Variants of a minibinder against YjbR

We started with a 75-residue minibinder whose two helices sat against the YjbR protein from Actinomycetes.

The target: MGTAMTWSEIEAFLLGFPDTEASTSWGMPGVKTGGRLVAWWRDQDDSPGCVAFKVDRAELDGLVEDSSTPYFTIEHFRKFDSNAVLVRPEDVDPDELREMLTDAWLVTAKPTVRKAWLAEHGDGG

The starting design: MKMTIKELRAEIRRLRRELKKQREIYERENSKYAEKIEKGGAKIEGFDSVPALADVVNELEDEIEYAEEEIKELQ

Co-folded model of the target and the binder:
């Protein structure tokens, strides 16, 4: 398992995807794609040192209800039916986090942008 | 089981009306938190509603784009 990703490394990784830009929302650094928030550094009392990121709705419950995963949710996310999860980067393999962040971008990107990216990168077999 | 172009256009009109409504809700909530943060005393509690409202807006935008793409495929 490699060294845990910092927020700067998470940000740089995500900025490598199409149509992305760094942002700040309410004092929390984040990355948007097409104006849509993909991930943000949510370092709060209920989530110290965590990155929040979007997941597919179909995968959400499996990630946060399985106590064997490092991914979790909080009361605020449940209250508002958020499609985001939280993780401390030190609790997850960096390669796995990159895969999760790729999926976060894919689920957030507008369909035309996602389709173009998959045509270029999904046909590598 | 495909929708016709006429049916897709009707669906897009419905989605656009809902999108306008949901964008107004999002913008109102977003502005409320911007005001609280500027006053220097607002806790971040409740801010998480703004990303969730954005999800609703994003889903509607995507549904419209899927319907528009399907129209192109039928033409």
């Amino acid at each position: 398992m490699g060294t845990a990703m910092t927020w700067s490394e998470i940000e740089a990784f995500l900025l490598g995807f199409p149509d992305t830009e760094a942002s700040t929302s309410w004092g929390m650094p984040g990355v948007k794609t097409g104006g849509r928030l993909v991930a943000w550094w949510r370092d709060q009392d209920d989530s110290p040192g965590c990155v929040a990121f979007k997941v597919d709705r179909a995968e959400l419950d499996g990630l946060v209800e399985d106590s064997s995963t490092p991914y979790f949710t909080i009361e605020h996310f449940r209250k508002f039916d958020s499609n985001a999860v939280l993780v401390r980067p030190e609790d997850v393999d960096p390669d796995e986090l990159r895969e999760m962040l790729t999926d976060a971008w894919l689920v957030t990107a507008k369909p035309t942008v996602r389709k173009a990216w998959l045509a270029e990168h999904g046909d590598g077999g | 089981m495909k929708m016709t172009i006429k049916e897709l256009r009707a669906e897009i009109r419905r989605l656009r009306r809902e999108l306008k409504k949901q964008r107004e809700i999002y913008e109102r909530e977003n502005s409320k938190y911007a005001e609280k943060i500027e006053k220097g005393g607002a806790k971040i509690e409740g801010f998480d509603s703004v990303p969730a409202l954005a999800d609703v807006v994003n889903e509607l935008e995507d549904e419209i784009e899927y319907a528009e793409e399907e129209i192109k495929e039928l033409q």

The binder's second helix made most of the contacts. Its early turns lay against the target's aromatic W26, W40, H76, F77 and F80. Farther along, its D55 and E59 paired with the target's K54 and R57, and its E61 and D62 with the target's R36. From the first helix, Y33 and I37 reached the target's W26. Every structure and binding effect I'll describe was computed, not measured.

1. We began with E59V, at a second-helix glutamate that formed a salt bridge with the target's R57. If I had to sum up the prediction, it'd be much worse. No reliable binding pose emerged, perhaps because valine could not replace that charge pair. The starting design remained the current lead.

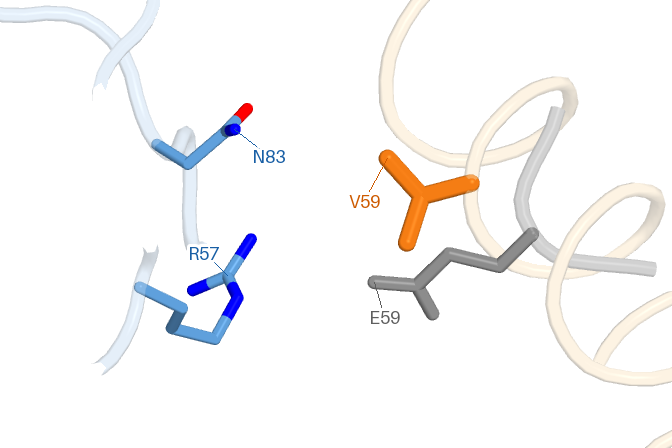
E59V beside the target's R57 and N83, with the old side chain gray, the new one orange and target residues blue. Only one of the repeated predictions is pictured each time, with dashes for its possible hydrogen bonds; only those that persist from model to model count as bonds in the text.

2. Next came G46N/D48Y, early in the second helix. G46 only grazed the target's H76 and F80, while D48 paired with its R42, hydrogen-bonded to H76 and lay against F77. For this candidate, the interface was predicted to bind far worse. The complex was uncertain. I suspect the lost aspartate, though both residues changed at once.

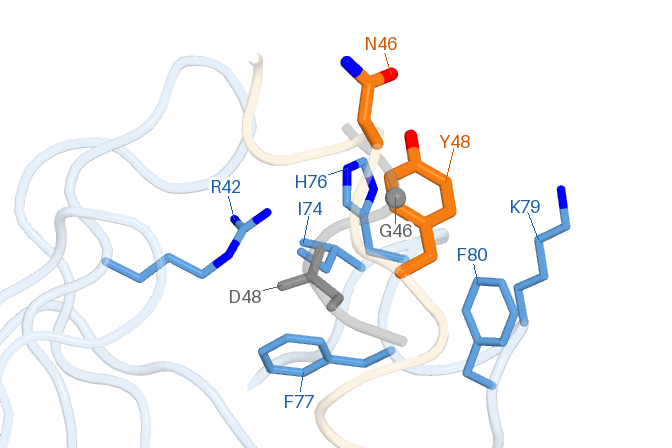
G46N/D48Y among the target's R42, H76, F77 and F80.

3. In Y33I/E69D, the tyrosine had rested on the target's W26, and E69, late in the second helix, had no consistent partner. All told, this candidate was expected to bind much more weakly. It could not be placed reliably. Losing ring-against-ring packing seemed the likelier cause, but neither mutation was tested alone.

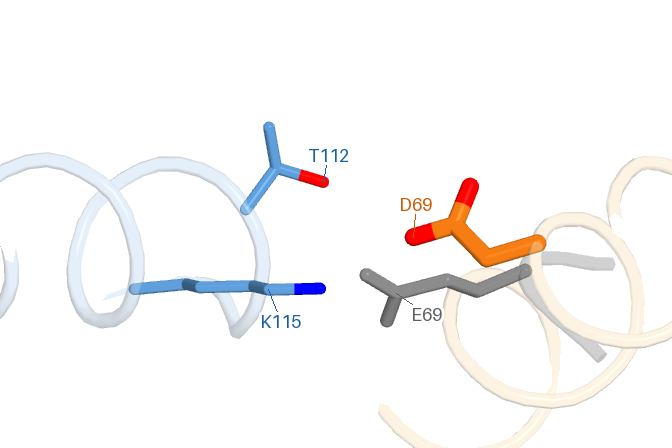
E69D, overlaid on the earlier design's pose, near the target's T112 and K115.

4. I44L/Y66R changed an isoleucine that brushed the target's W26 and Q44, and a tyrosine that lay on its P111 and hydrogen-bonded to R114. Put simply, the pair made the modelled binder stick less tightly. The pose was unresolved, though an arginine facing R114 could plausibly have been repelled.

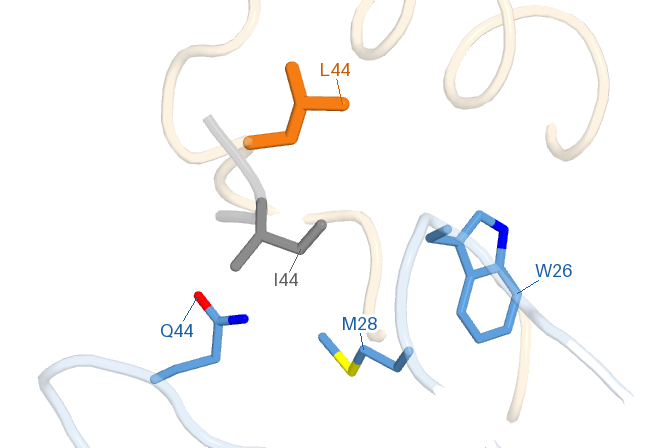
I44L near the target's W26, M28 and Q44.

5. S49W put tryptophan in place of a small serine touching the target's F80. By the model's reckoning, this was a weaker binder than the current lead. With no trustworthy pose, I can only suggest that the rigid double ring fitted poorly there.

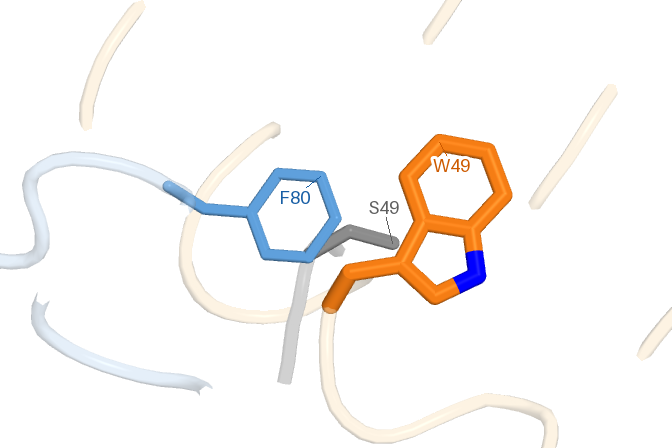
S49W beside the target's F80.

6. D55V replaced the aspartate that paired with K54 on a target strand. This candidate lost a great deal of predicted affinity. Its placement was uncertain, but valine would presumably have left the lysine without its countercharge.

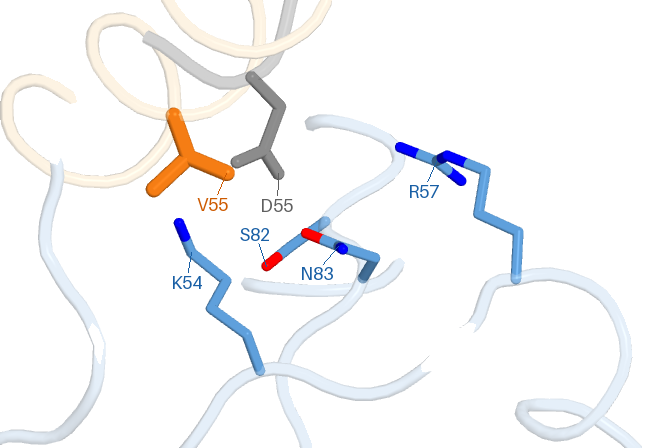
D55V with the target's K54, R57, S82 and N83.

7. Still on the starting design, P51Q exchanged a second-helix proline that sat against the target's W40. In a word, the prediction was better, and this became the current lead. Q51 now touched the target's L37, as did the binder's F47. The binder's I44 reached the target's R42 and its E45 paired with the target's K79, although its N58 lost a backbone hydrogen bond to R36. Proline disrupts helical hydrogen bonding, so removing it may have let this stretch settle onto the target.

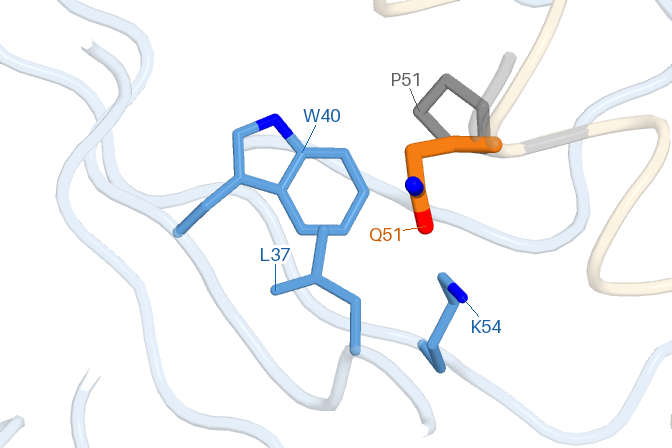
P51Q among the target's L37, W40 and K54.

8. E65I/E69Y altered two glutamates late in that helix. E65 touched the target's P111 and hydrogen-bonded to T112, while E69 hardly reached its K115. For this candidate, the computed interface bound about as well, and the current lead stayed. I65 kept the P111 contact without the hydrogen bond, and Y69 only skimmed the surface. That bond may have mattered little, or nonpolar contact may have offset its loss.

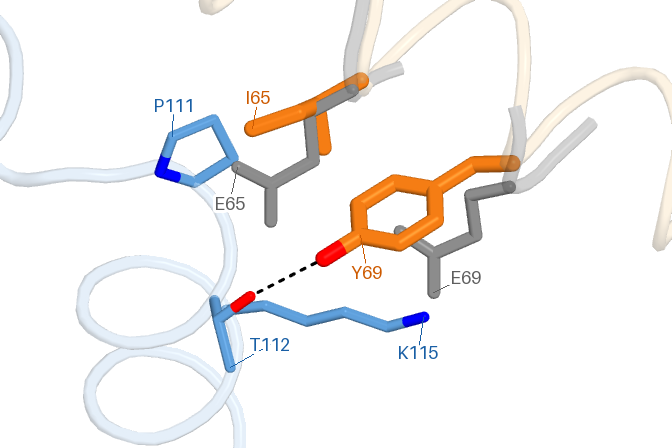
E65I/E69Y near the target's P111, T112 and K115.

9. V56K changed a mid-helix valine with no lasting target contact. All told, the candidate was predicted to bind more strongly, and we carried it forward alongside P51Q. The longer lysine reached the target's D81, while the binder's I44 and V50 lost contacts with R42 and W26, respectively. Opposite charges probably helped, although no salt bridge appeared.

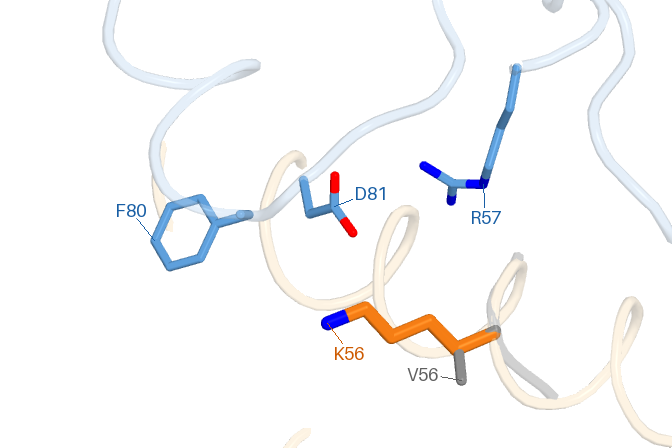
V56K with the target's R57, F80 and D81.

10. K43V/S49Y changed a loop lysine that grazed the target's W26, along with the serine against its F80. Put simply, the binder was expected to stick more tightly, and both mutations joined the current lead. V43 had no steady partner, Y49 lay on F80, and the binder's D48 now touched F80 too. Tyrosine may have fitted where tryptophan had not, but the background differed, and I can't separate its effect from that of K43V.

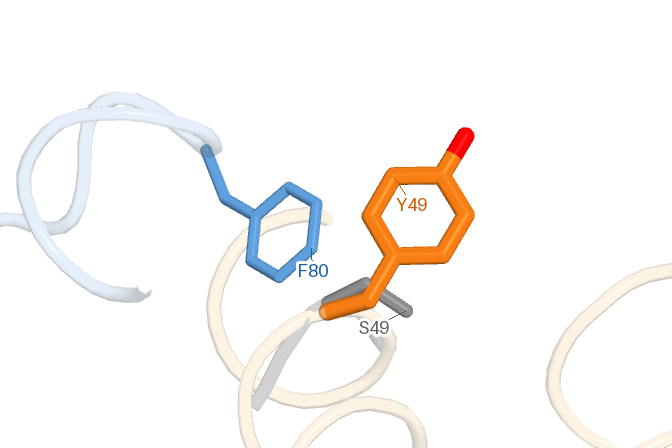
S49Y beside the target's F80.

11. D48T revisited the aspartate that paired with the target's R42 and contacted its H76, F77 and F80. By the model's reckoning, this candidate was far weaker than the current lead. Threonine kept the H76 hydrogen bond and the F80 contact but lost R42 and F77. That suggested the salt bridge mattered greatly, consistent with the earlier candidate carrying D48Y.

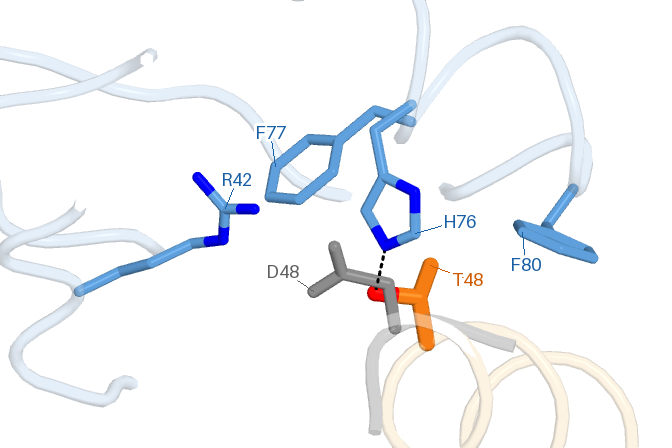
D48T among the target's R42, H76, F77 and F80.

12. Y49R replaced the tyrosine lying on the target's F80. This candidate roughly kept its predicted affinity, and the current lead retained tyrosine. Arginine also rested on F80, so an aromatic ring seemed unnecessary here. A long side chain with a flat, charged tip could apparently serve as well.

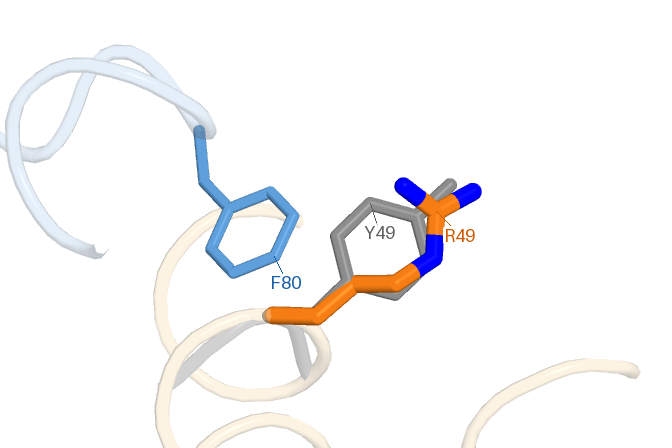
Y49R beside the target's F80.

13. I44L now came alone, at an isoleucine that by then nestled against the target's M28, R42 and Q44. My one-word summary of the prediction would be worse. Leucine kept M28 and Q44 but lost R42. The two side chains are the same size, so the position of the branch probably mattered.

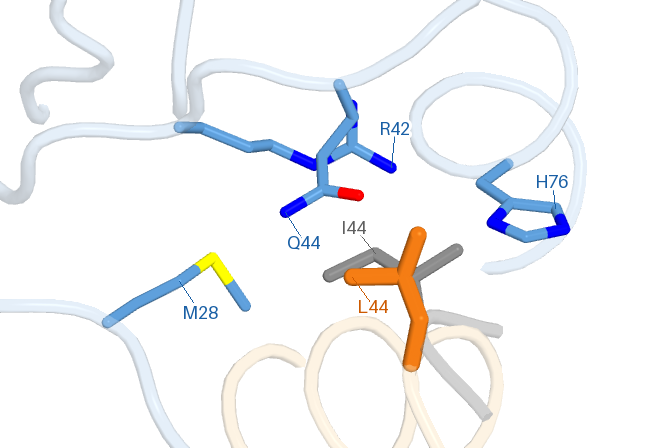
I44L with the target's M28, R42, Q44 and H76.

14. E45D shortened a glutamate that lay across the target's H76 and F80 and paired with its K79. For this candidate, the modelled interface bound worse. Aspartate gained a hydrogen bond to H76 but gave up both F80 and the salt bridge. It seemed to have the charge without the reach.

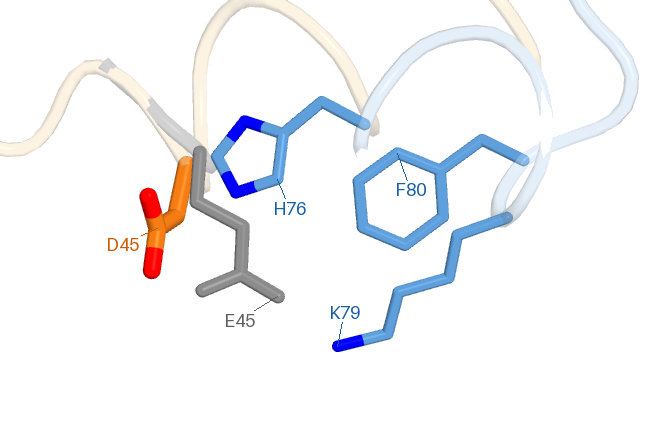
E45D near the target's H76, K79 and F80.

15. D62E lengthened an aspartate that paired with the target's R36 and touched its P111. All told, predicted binding was much weaker. Glutamate left both and paired with the target's R114. The binder's E69 gained a salt bridge to K115, and its E65 lost a hydrogen bond to T112. The new charge pairs apparently could not make up for the original fit.

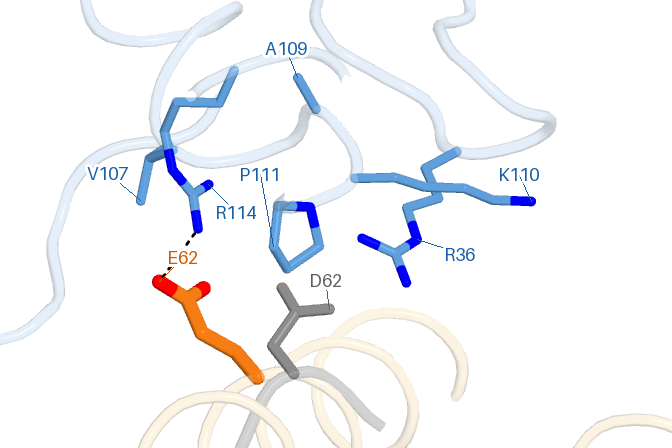
D62E among the target's R36, A109, P111 and R114.

16. F47L/D55Y changed a phenylalanine seated among the target's W26, M28, L37 and W40, and the aspartate that paired with its K54 and touched N83. This candidate lost computed affinity heavily. No dependable pose emerged. Reduced nonpolar packing could have contributed, as could the missing charge, which D55V had already implicated.

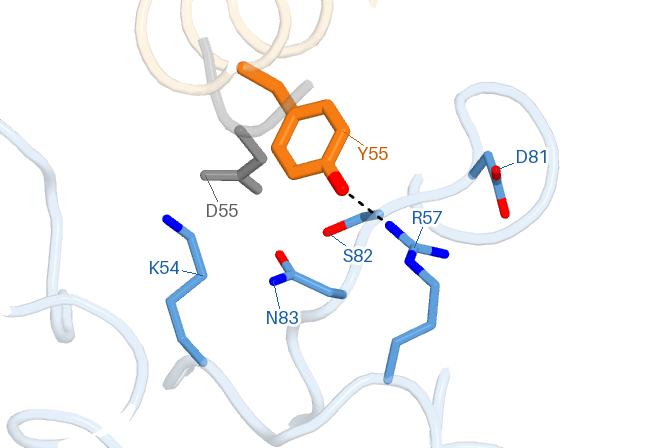
D55Y with the target's K54, R57, D81, S82 and N83.

17. N30A trimmed a first-helix asparagine that only brushed the target's W26. By the model's reckoning, it was about as good a binder as the current lead, and it was not carried forward. Alanine made no steady contact, so there was probably little to lose here.

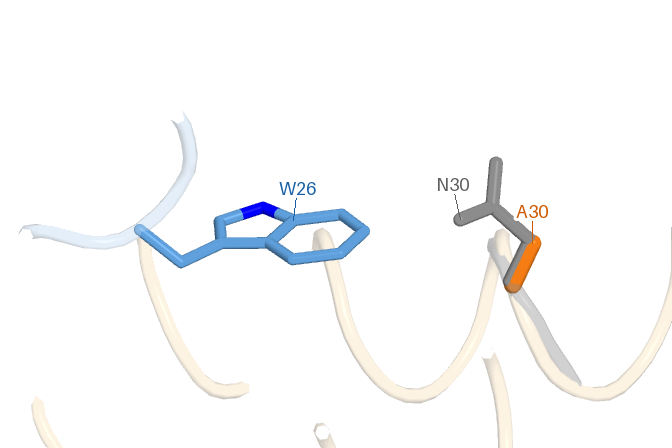
N30A near the target's W26.

18. I44S/E45R changed the isoleucine against the target's M28, R42 and Q44, and the glutamate paired with its K79. Put simply, the binder was predicted to stick less tightly. Serine kept only Q44, while arginine hydrogen-bonded to the target's H76 but brought positive charge close to K79. Lost packing and repulsion may both have played a part.

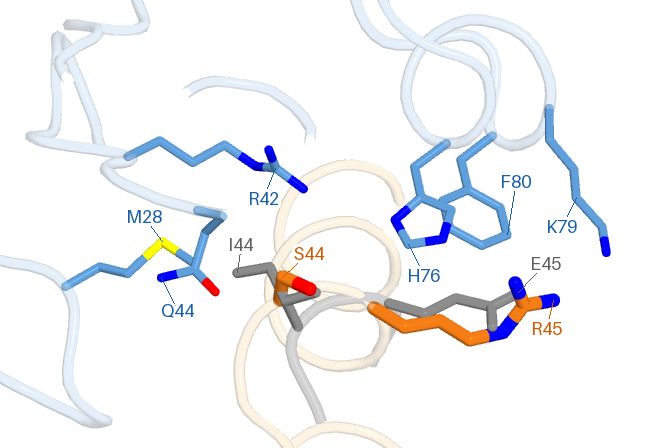
I44S/E45R among the target's M28, R42, Q44, H76, K79 and F80.

The best design overall was candidate 10, carrying K43V/S49Y/P51Q/V56K. It was predicted to bind far better than the start, with a confidently modelled interface.

Its sequence: MKMTIKELRAEIRRLRRELKKQREIYERENSKYAEKIEKGGAVIEGFDYVQALADKVNELEDEIEYAEEEIKELQ

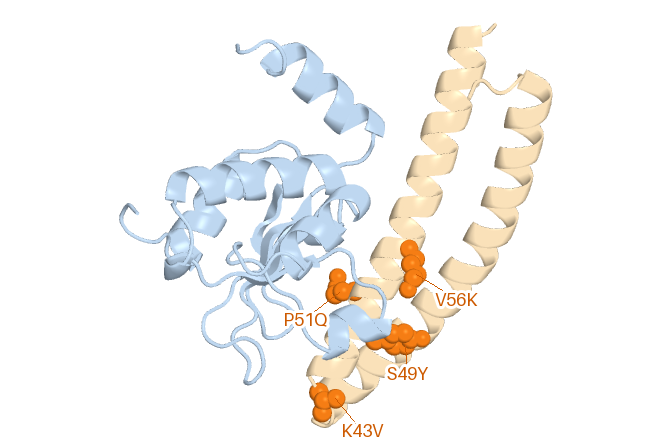
The final complex, with the target pale blue, the binder pale orange and side chains that differ from the start as orange spheres.

So what does this target want? The predictions favored acidic binder residues facing its basic ones: D48 at R42, D55 at K54, E59 at R57, D62 at R36 and E45 at K79. Length counted as well as charge, with glutamate preferred at 45 and aspartate at 62.

For packing, they favored isoleucine at binder position 44, and tyrosine or arginine at 49 against the target's F80. The binder's aromatic Y33, F47 and Y66 looked worth keeping, though each was changed only in a pair. Glutamine was preferred at 51, and lysine at 56, near the target's D81. The predictions argued against proline at 51, tryptophan at 49 in the starting background, and removing or resizing the acids that held those central salt bridges.